The target is a BrnT family toxin from Athalassotoga saccharophila. The site addressed here is a largely helical surface with an intervening loop, where acidic side chains surround a small hydrophobic patch.

Target sequence: MICLGRIYLWTKGSIEHIAKHDVMPEEVEEDIFDDKPLFMVSNRDGKDRMYVLCRTLTNRLLFVVITKPVKNQVKIITARDMTDKDIRLYKKRGAR

The binder is a nanobody, numbered sequentially along its chain, with this starting sequence: EVQLQASGGGLVQAGGSLRLSCAASRSIFGGKPFGWYRQAPGKQRELVASISSRGYTYYPDSVKGRFAISRDNAENTVYLQMNSLKPEDTAVYYCNTYATISGGFWGQGTQVTVSS

Modelled complex:
């Protein structure tokens, strides 16, 4: 579970940014429930970001970008619905 | 201007129902999530329901099964149906979208008072 036991760091700008993608912070913090999320790391330019493809309790499929955890804290960079390409990748990895 | 004004509050007995509404301008409504929030005296404002433009919803456990959020995209309006009301639901209720929250545009809200 991406959200369990973490302290989420939100800025006013990040909250407004995900709202433009039709996502509420509470969906990220409270509603993610997925037995097999897909985790990926960005390996460009040495800046580490985690990409999380996961499902909510309402079966919404989200693409979430976070920082690596530091002292049980993660910063939310962005969150959006999965694209068709994201869904294909997610289903291929965690479909069963 | 961008005003999100909740209406439909009032005094109701415990166990009763109320339906709140919130109208927004077209410029802020489309494609965005909306939430209903409440604030009782001396307490922090809390989310009680949210809905995406595609109909995904969230409810905290304190109201789950009793409150239902809906939206009418044609009328740029969000609704909160509150059933089985309890005295602890007494608060000022606000609607908002996080896209407008940066300017502090909460409006006046609507008072809901639930008597025993």
């Amino acid at each position: 579970m991406i959200c369990l036991g973490r302290i989420y760091l939100w800025t006013k700008g990040s909250i407004e940014h995900i709202a433009k993608h039709d996502v509420m912070p509470e969906e990220v913090e409270e509603d993610i429930f997925d037995d097999k999320p897909l985790f990926m790391v960005s390996n460009r330019d040495g800046k580490d970001r985690m990409y999380v493809l996961c499902r909510t309790l309402t079966n919404r499929l989200l693409f979430v970008v976070i920082t690596k955890p530091v002292k049980n804290q993660v910063k939310i960079i962005t969150a959006r619905d999965m694209t068709d390409k994201d869904i294909r990748l997610y289903k291929k990895r965690g479909a069963r | 201007e961008v005003q999100l004004q909740a209406s439909g509050g009032g005094l109701v007995q415990a166990g009763g129902s109320l339906r709140l509404s919130c109208a927004a301008s077209r410029s802020i409504f489309g494609g965005k999530p909306f939430g209903w929030y409440r604030q009782a005296p001396g307490k922090q404002r809390e989310l009680v329901a949210s809905i995406s433009s595609r109909g995904y919803t969230y409810y905290p456990d304190s109201v789950k099964g009793r409150f239902a959020i809906s939206r009418d995209n044609a009328e740029n309006t969000v609704y909160l149906q509150m059933n089985s009301l309890k005295p602890e639901d007494t608060a000022v209720y606000y609607c908002n979208t996080y896209a407008t929250i940066s300017g502090g545009f909460w409006g006046q809200g609507t008072q809901v008072t639930v008597s025993s």

Initially, CDR2 of the binder meets target Asp22, Met24, Glu26, Glu30, Arg60 and Asp81, while CDR3 extends across the surface from target Lys12 to Glu26. In CDR1, Pro33 rests on target Ala19, Asp22 and Met24. All structures and outcomes below are computed, and none has been measured in a laboratory.

## Candidate 1: T100S

T100S removes a methyl group from CDR3 Thr100, which has no stable contact with the target. After the substitution, predicted affinity is about level with that of the starting design, which is retained. Serine also makes no stable contact, and the loss of packing between binder Ser102 and target Glu16 appears to cost little.

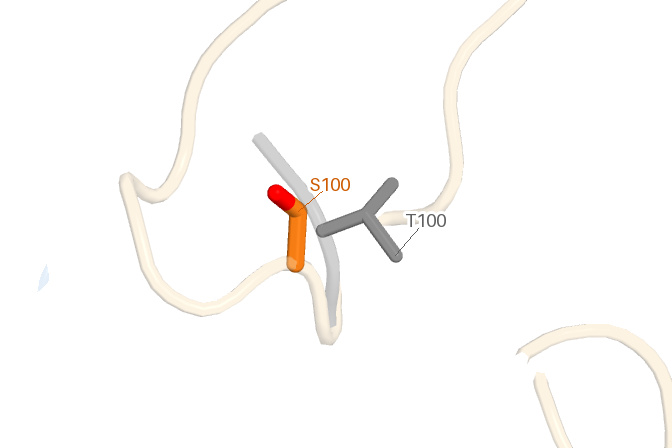
T100S is shown with the old side chain gray and the new one orange, and no target residue (otherwise blue) is near enough to draw. Here and below, any dashes link polar atoms that lie close in one sampled model; a bond that most other predictions lack is treated as absent in the text.

## Candidate 2: Y98F

Y98F removes the hydroxyl of CDR3 Tyr98, a residue that lies against target Ile15, Met24 and Pro25 and hydrogen-bonds to Glu26. The change seems to hurt predicted binding. No reliable pose emerges, so the missing bond to Glu26 is only a plausible cause.

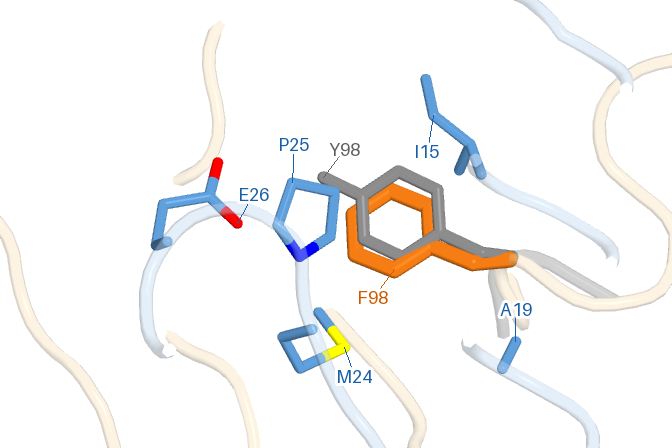
Y98F is shown with target Ile15, Ala19, Met24, Pro25 and Glu26.

## Candidate 3: S50T

Here S50T adds a methyl group to CDR2 Ser50, which touches target Met24. Modelled binding is diminished. The binder cannot be placed with confidence, although a branched polar side chain may fit poorly beside the methionine in this arrangement.

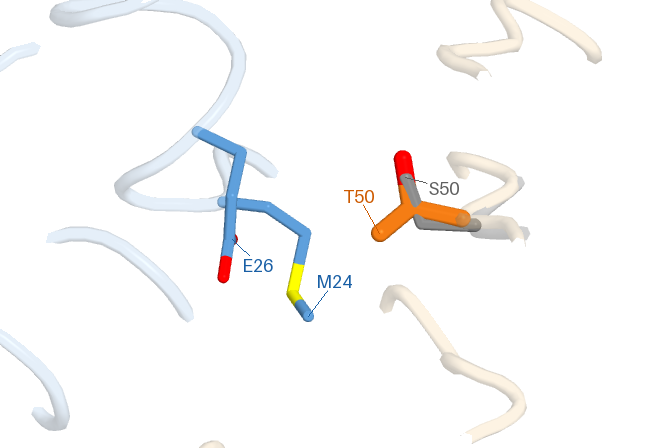
S50T is shown with target Met24 and Glu26.

## Candidate 4: Y56N

Y56N replaces the CDR2 ring resting on target Arg60 with a short amide. When it is introduced, predicted binding declines. The resulting pose is uncertain, but asparagine probably cannot supply the broad packing surface of tyrosine.

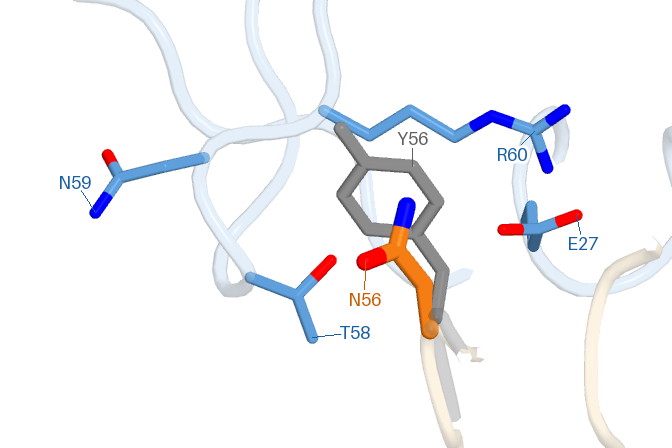
Y56N is laid onto the earlier pose, beside target Glu27, Thr58, Asn59 and Arg60.

## Candidate 5: G35V

G35V adds a branched side chain at CDR1 Gly35, which has no persistent target contact. The binder is then expected to lose affinity. With no dependable pose, contacts cannot explain this; valine may crowd its neighbours.

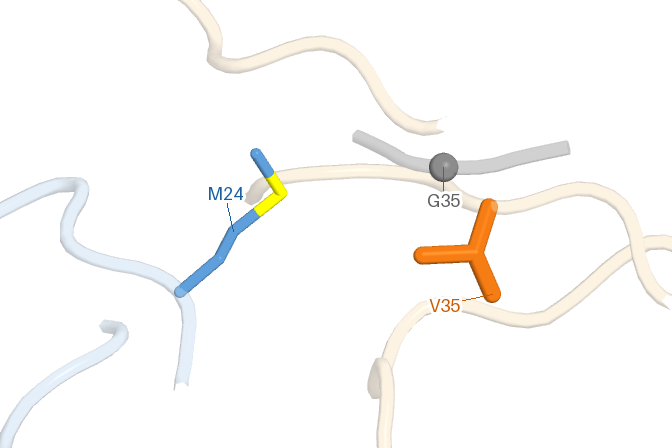
G35V is shown with target Met24.

## Candidate 6: Y98H

Y98H puts a smaller, more polar ring where binder Tyr98 meets target Ile15, Met24, Pro25 and Glu26. This appears to weaken computed binding. The new contacts are unresolved, but histidine is plausibly a poor partner for the hydrophobic patch.

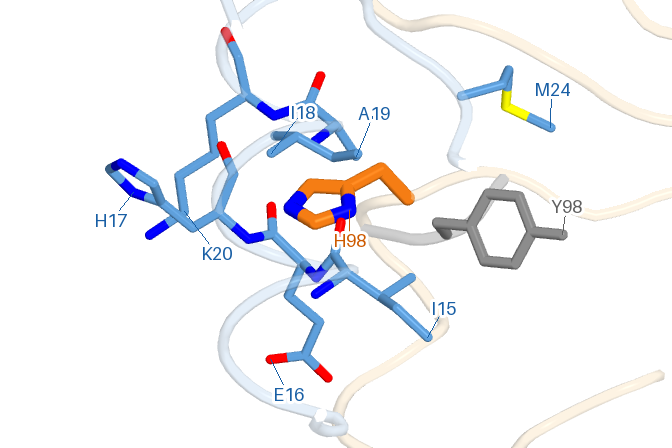
Y98H is laid onto the earlier pose, beside target Ile15 through Lys20 and Met24.

## Candidate 7: S52N+Y98F

Here S52N+Y98F is examined. CDR2 Ser52 only grazes target Asp22 and Arg60, whereas binder Tyr98 covers the hydrophobic patch and bonds to target Glu26. Predicted binding is enhanced, and both substitutions are carried forward.

Asn52 lies against target Asp22 and Met24 and hydrogen-bonds to Glu27, while Phe98 stays on target Ile15 and Pro25. Binder Tyr56 moves from target Arg60 to Met24 and Glu26, and binder Arg54 takes up contact with Arg60. Binder Leu47 and Ser102 lose their packing against target Glu26 and Glu16, respectively. Because Y98F alone is unfavourable, the gain probably comes from the longer polar reach of Asn52, although S52N is not tested alone.

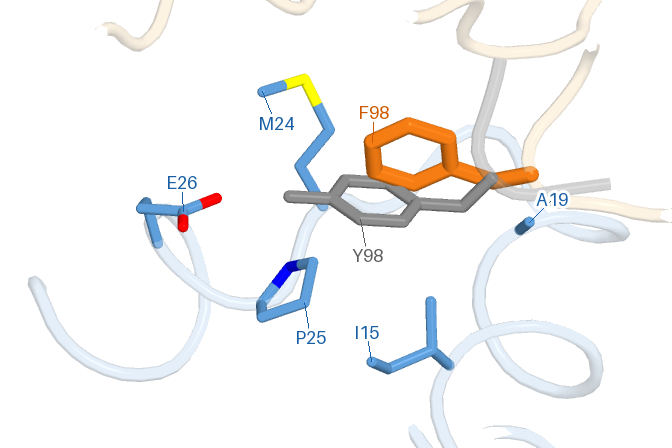
Y98F is shown with target Ile15, Ala19, Met24, Pro25 and Glu26.

## Candidate 8: S50V

S50V replaces binder Ser50, which now only brushes target Met24. When it enters the best design so far, modelled binding improves, and valine is kept.

Val50 packs against Met24 and the pose shifts. Framework Tyr37 gains a hydrogen bond to target Glu16, and binder Asn52 gains one to the backbone of target Asp22. Binder Tyr58 trades target Glu26 for Ile15, while binder Pro33 leaves target Ala19 and Met24. Valine resembles threonine in shape, so its nonpolar character may be what suits methionine, though the two are tested in different backgrounds.

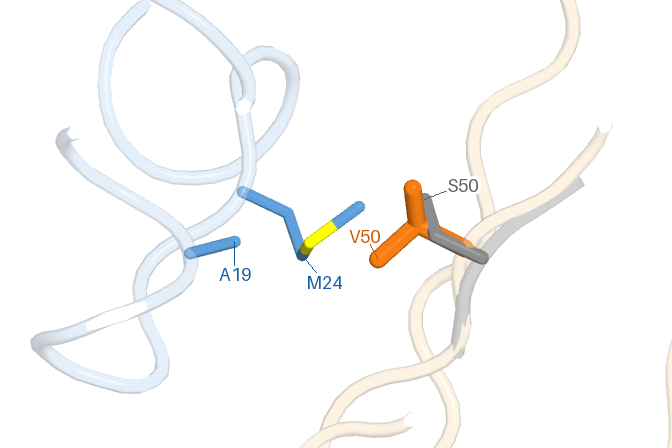
S50V is shown with target Ala19 and Met24, the old binder laid onto the new pose.

## Candidate 9: S53A

S53A removes the hydroxyl of CDR2 Ser53, which hydrogen-bonds to target Asp22 through both backbone and side chain. The result is a large predicted loss of affinity. Only the backbone bond survives, suggesting that the pairing of hydroxyl and carboxylate is an important anchor.

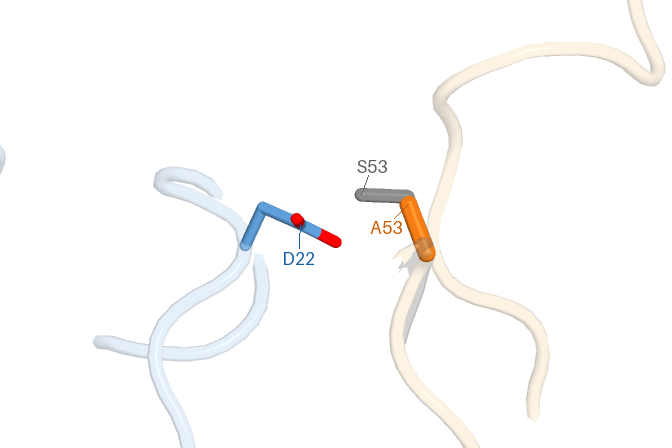
S53A is shown with target Asp22.

## Candidate 10: S53N

S53N offers target Asp22 an amide in place of the same serine hydroxyl. This seems to hurt computed binding. Again only the backbone bond remains: asparagine can donate hydrogen bonds, but its geometry apparently does not suit this carboxylate.

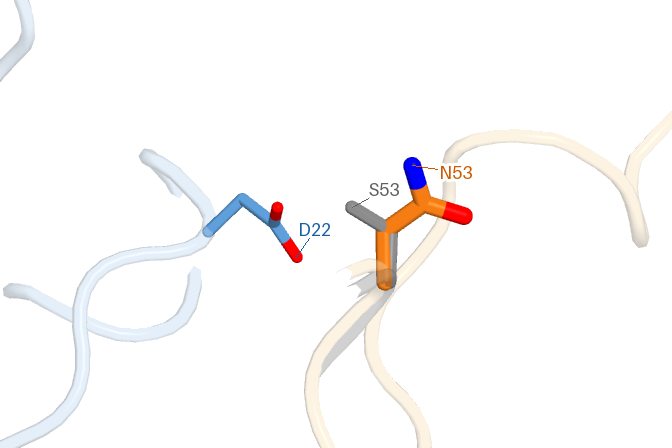
S53N is shown with target Asp22.

## Candidate 11: Y58R

Here Y58R replaces the CDR2 ring lying on target Ile15 with a flexible cation. Predicted binding is greatly diminished, and no trustworthy pose is obtained. Despite the acidic residues nearby, a positive charge seems unable to replace aromatic packing at this position.

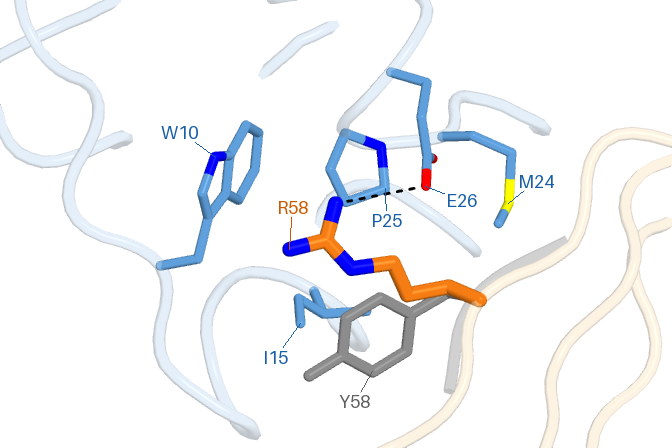
Y58R is shown with target Trp10, Ile15, Met24, Pro25 and Glu26.

## Candidate 12: S53K+T57I

S53K+T57I alters two CDR2 residues: Ser53, bonded to target Asp22, and Thr57, in marginal contact with target Met24. When both are introduced, modelled binding declines sharply. Lys53 touches Asp22 and keeps the backbone bond, but loses the side-chain bond and forms no salt bridge. Ile57 remains peripheral. The other Ser53 variants make lysine the likelier cause, although the two effects are not separated.

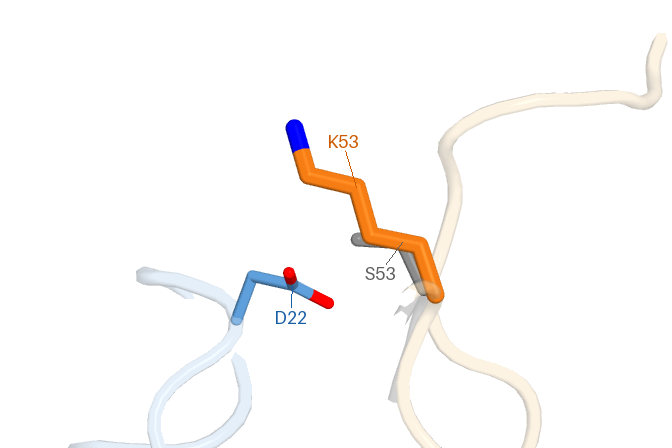
S53K is shown with target Asp22.

## Candidate 13: P33A

P33A replaces CDR1 Pro33, which at this stage rests on target Asp22. The binder shows a predicted gain in affinity and becomes the best design so far. Ala33 contacts target Ala19 and forms a backbone hydrogen bond to Asp22, while binder Arg54 gains a bond to target Thr58. Proline lacks a backbone amide hydrogen, so supplying that donor is a likely reason for the gain.

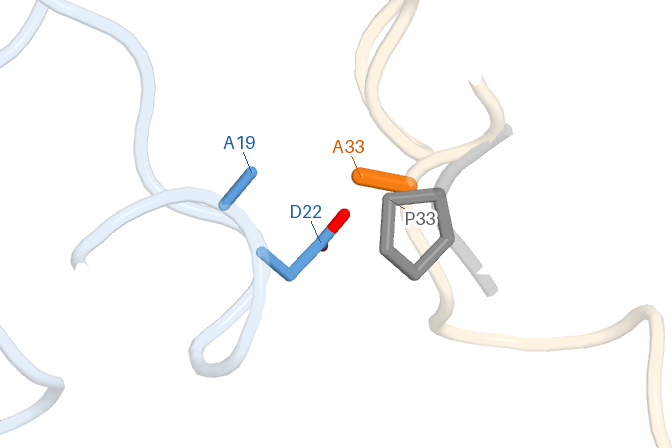
P33A is shown with target Ala19 and Asp22.

## Candidate 14: F34M

F34M exchanges CDR1 Phe34, which has no lasting target contact, for a more flexible hydrophobic residue. It seems not to matter for predicted binding and is not kept. Methionine likewise stays out of the interface, which probably explains the tolerance.

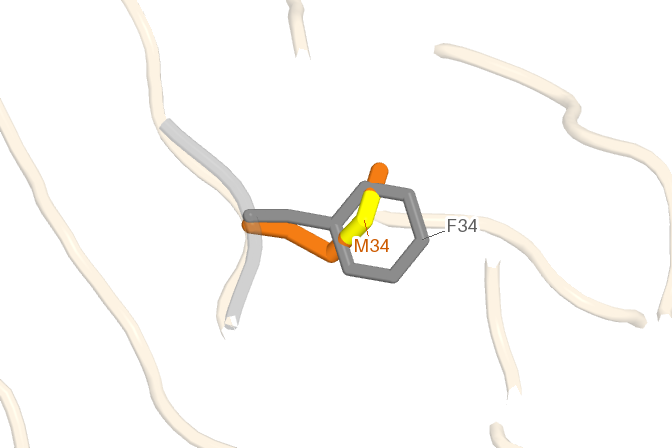
F34M is shown, with no target residue close enough to draw.

## Candidate 15: T100S

Here T100S is examined in the current background, where binder Thr100 still lacks a steady partner on the target. Computed binding is essentially unaffected, and threonine stays. Serine finds no partner either, so the methyl group appears dispensable in both settings.

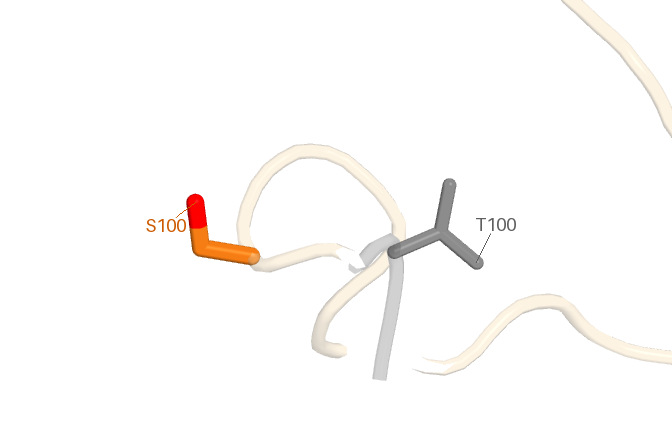
T100S is shown with the old binder laid onto the new pose and no target residue in range.

## Candidate 16: A99S

A99S adds a hydroxyl to CDR3 Ala99, which does not consistently touch the target. When it is introduced, predicted binding holds steady, and alanine is retained. The hydroxyl makes no stable target contact and presumably has little to contribute.

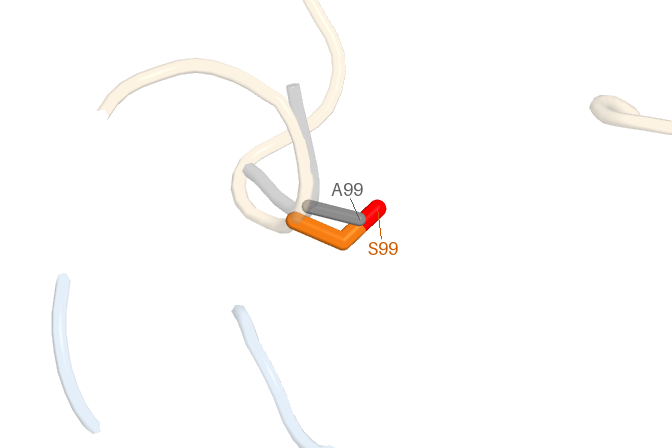
A99S is shown, with no target residue close enough to draw.

## Candidate 17: I28L

I28L moves the branch point of CDR1 Ile28, another residue without stable target contact. Expected affinity is on a par with the best design so far, which stands. Leucine also lies outside the interface, where its shape probably matters little.

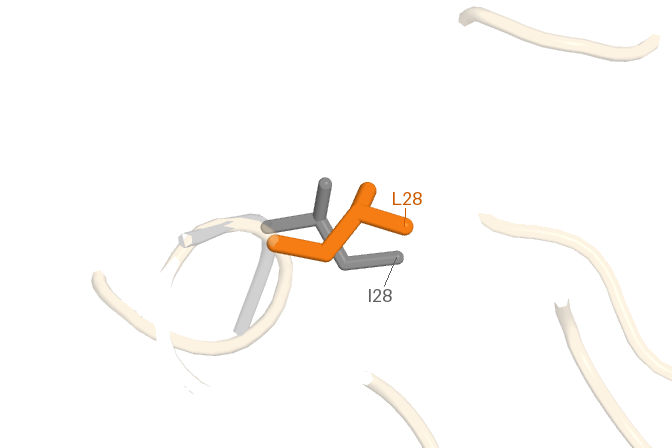
I28L is shown, with no target residue close enough to draw.

## Candidate 18: A33N

A33N enlarges binder Ala33, which touches target Ala19 and makes a backbone bond to Asp22. The substitution seems to hurt predicted binding severely and is not kept. No reliable pose is available, but the larger polar side chain may not fit against Ala19.

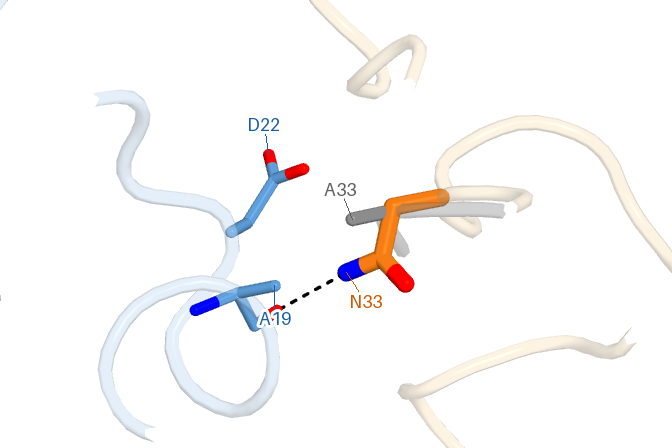
A33N is shown with target Ala19 and Asp22.

## The resulting design

The best design overall carries P33A+S50V+S52N+Y98F and has this sequence: EVQLQASGGGLVQAGGSLRLSCAASRSIFGGKAFGWYRQAPGKQRELVAVINSRGYTYYPDSVKGRFAISRDNAENTVYLQMNSLKPEDTAVYYCNTFATISGGFWGQGTQVTVSS

It is predicted to bind far better than the starting design, with moderate confidence in the modelled interface.

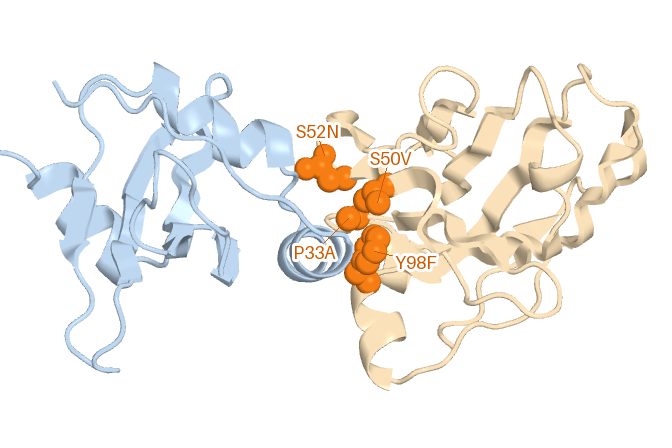
The final complex is shown with the target pale blue, the binder pale orange and the substituted side chains as orange spheres.

The predictions favour a binder that meets target Asp22 with compact hydrogen-bond donors. These are a small residue with a free backbone amide at position 33, serine at 53, and asparagine at 52, which also reaches target Glu27.

They also favour nonpolar or aromatic cover nearby, with binder Val50 and Tyr56 on target Met24 and binder Tyr58 on target Ile15. Binder Phe98, accepted only alongside Asn52, finally lies against target Glu16, Ala19 and Lys20. Around this core, binder Tyr37, Arg54 and Tyr56 hydrogen-bond to target Glu16, Thr58 and Glu30, respectively.

In the backgrounds tested, the predictions disfavour replacing binder Ser53, placing asparagine at 33, valine at 35 or threonine at 50, and exchanging the rings at 56, 58 and 98 for more polar or charged side chains. Conservative substitutions at 28, 34, 99 and 100 are tolerated but bring no predicted gain.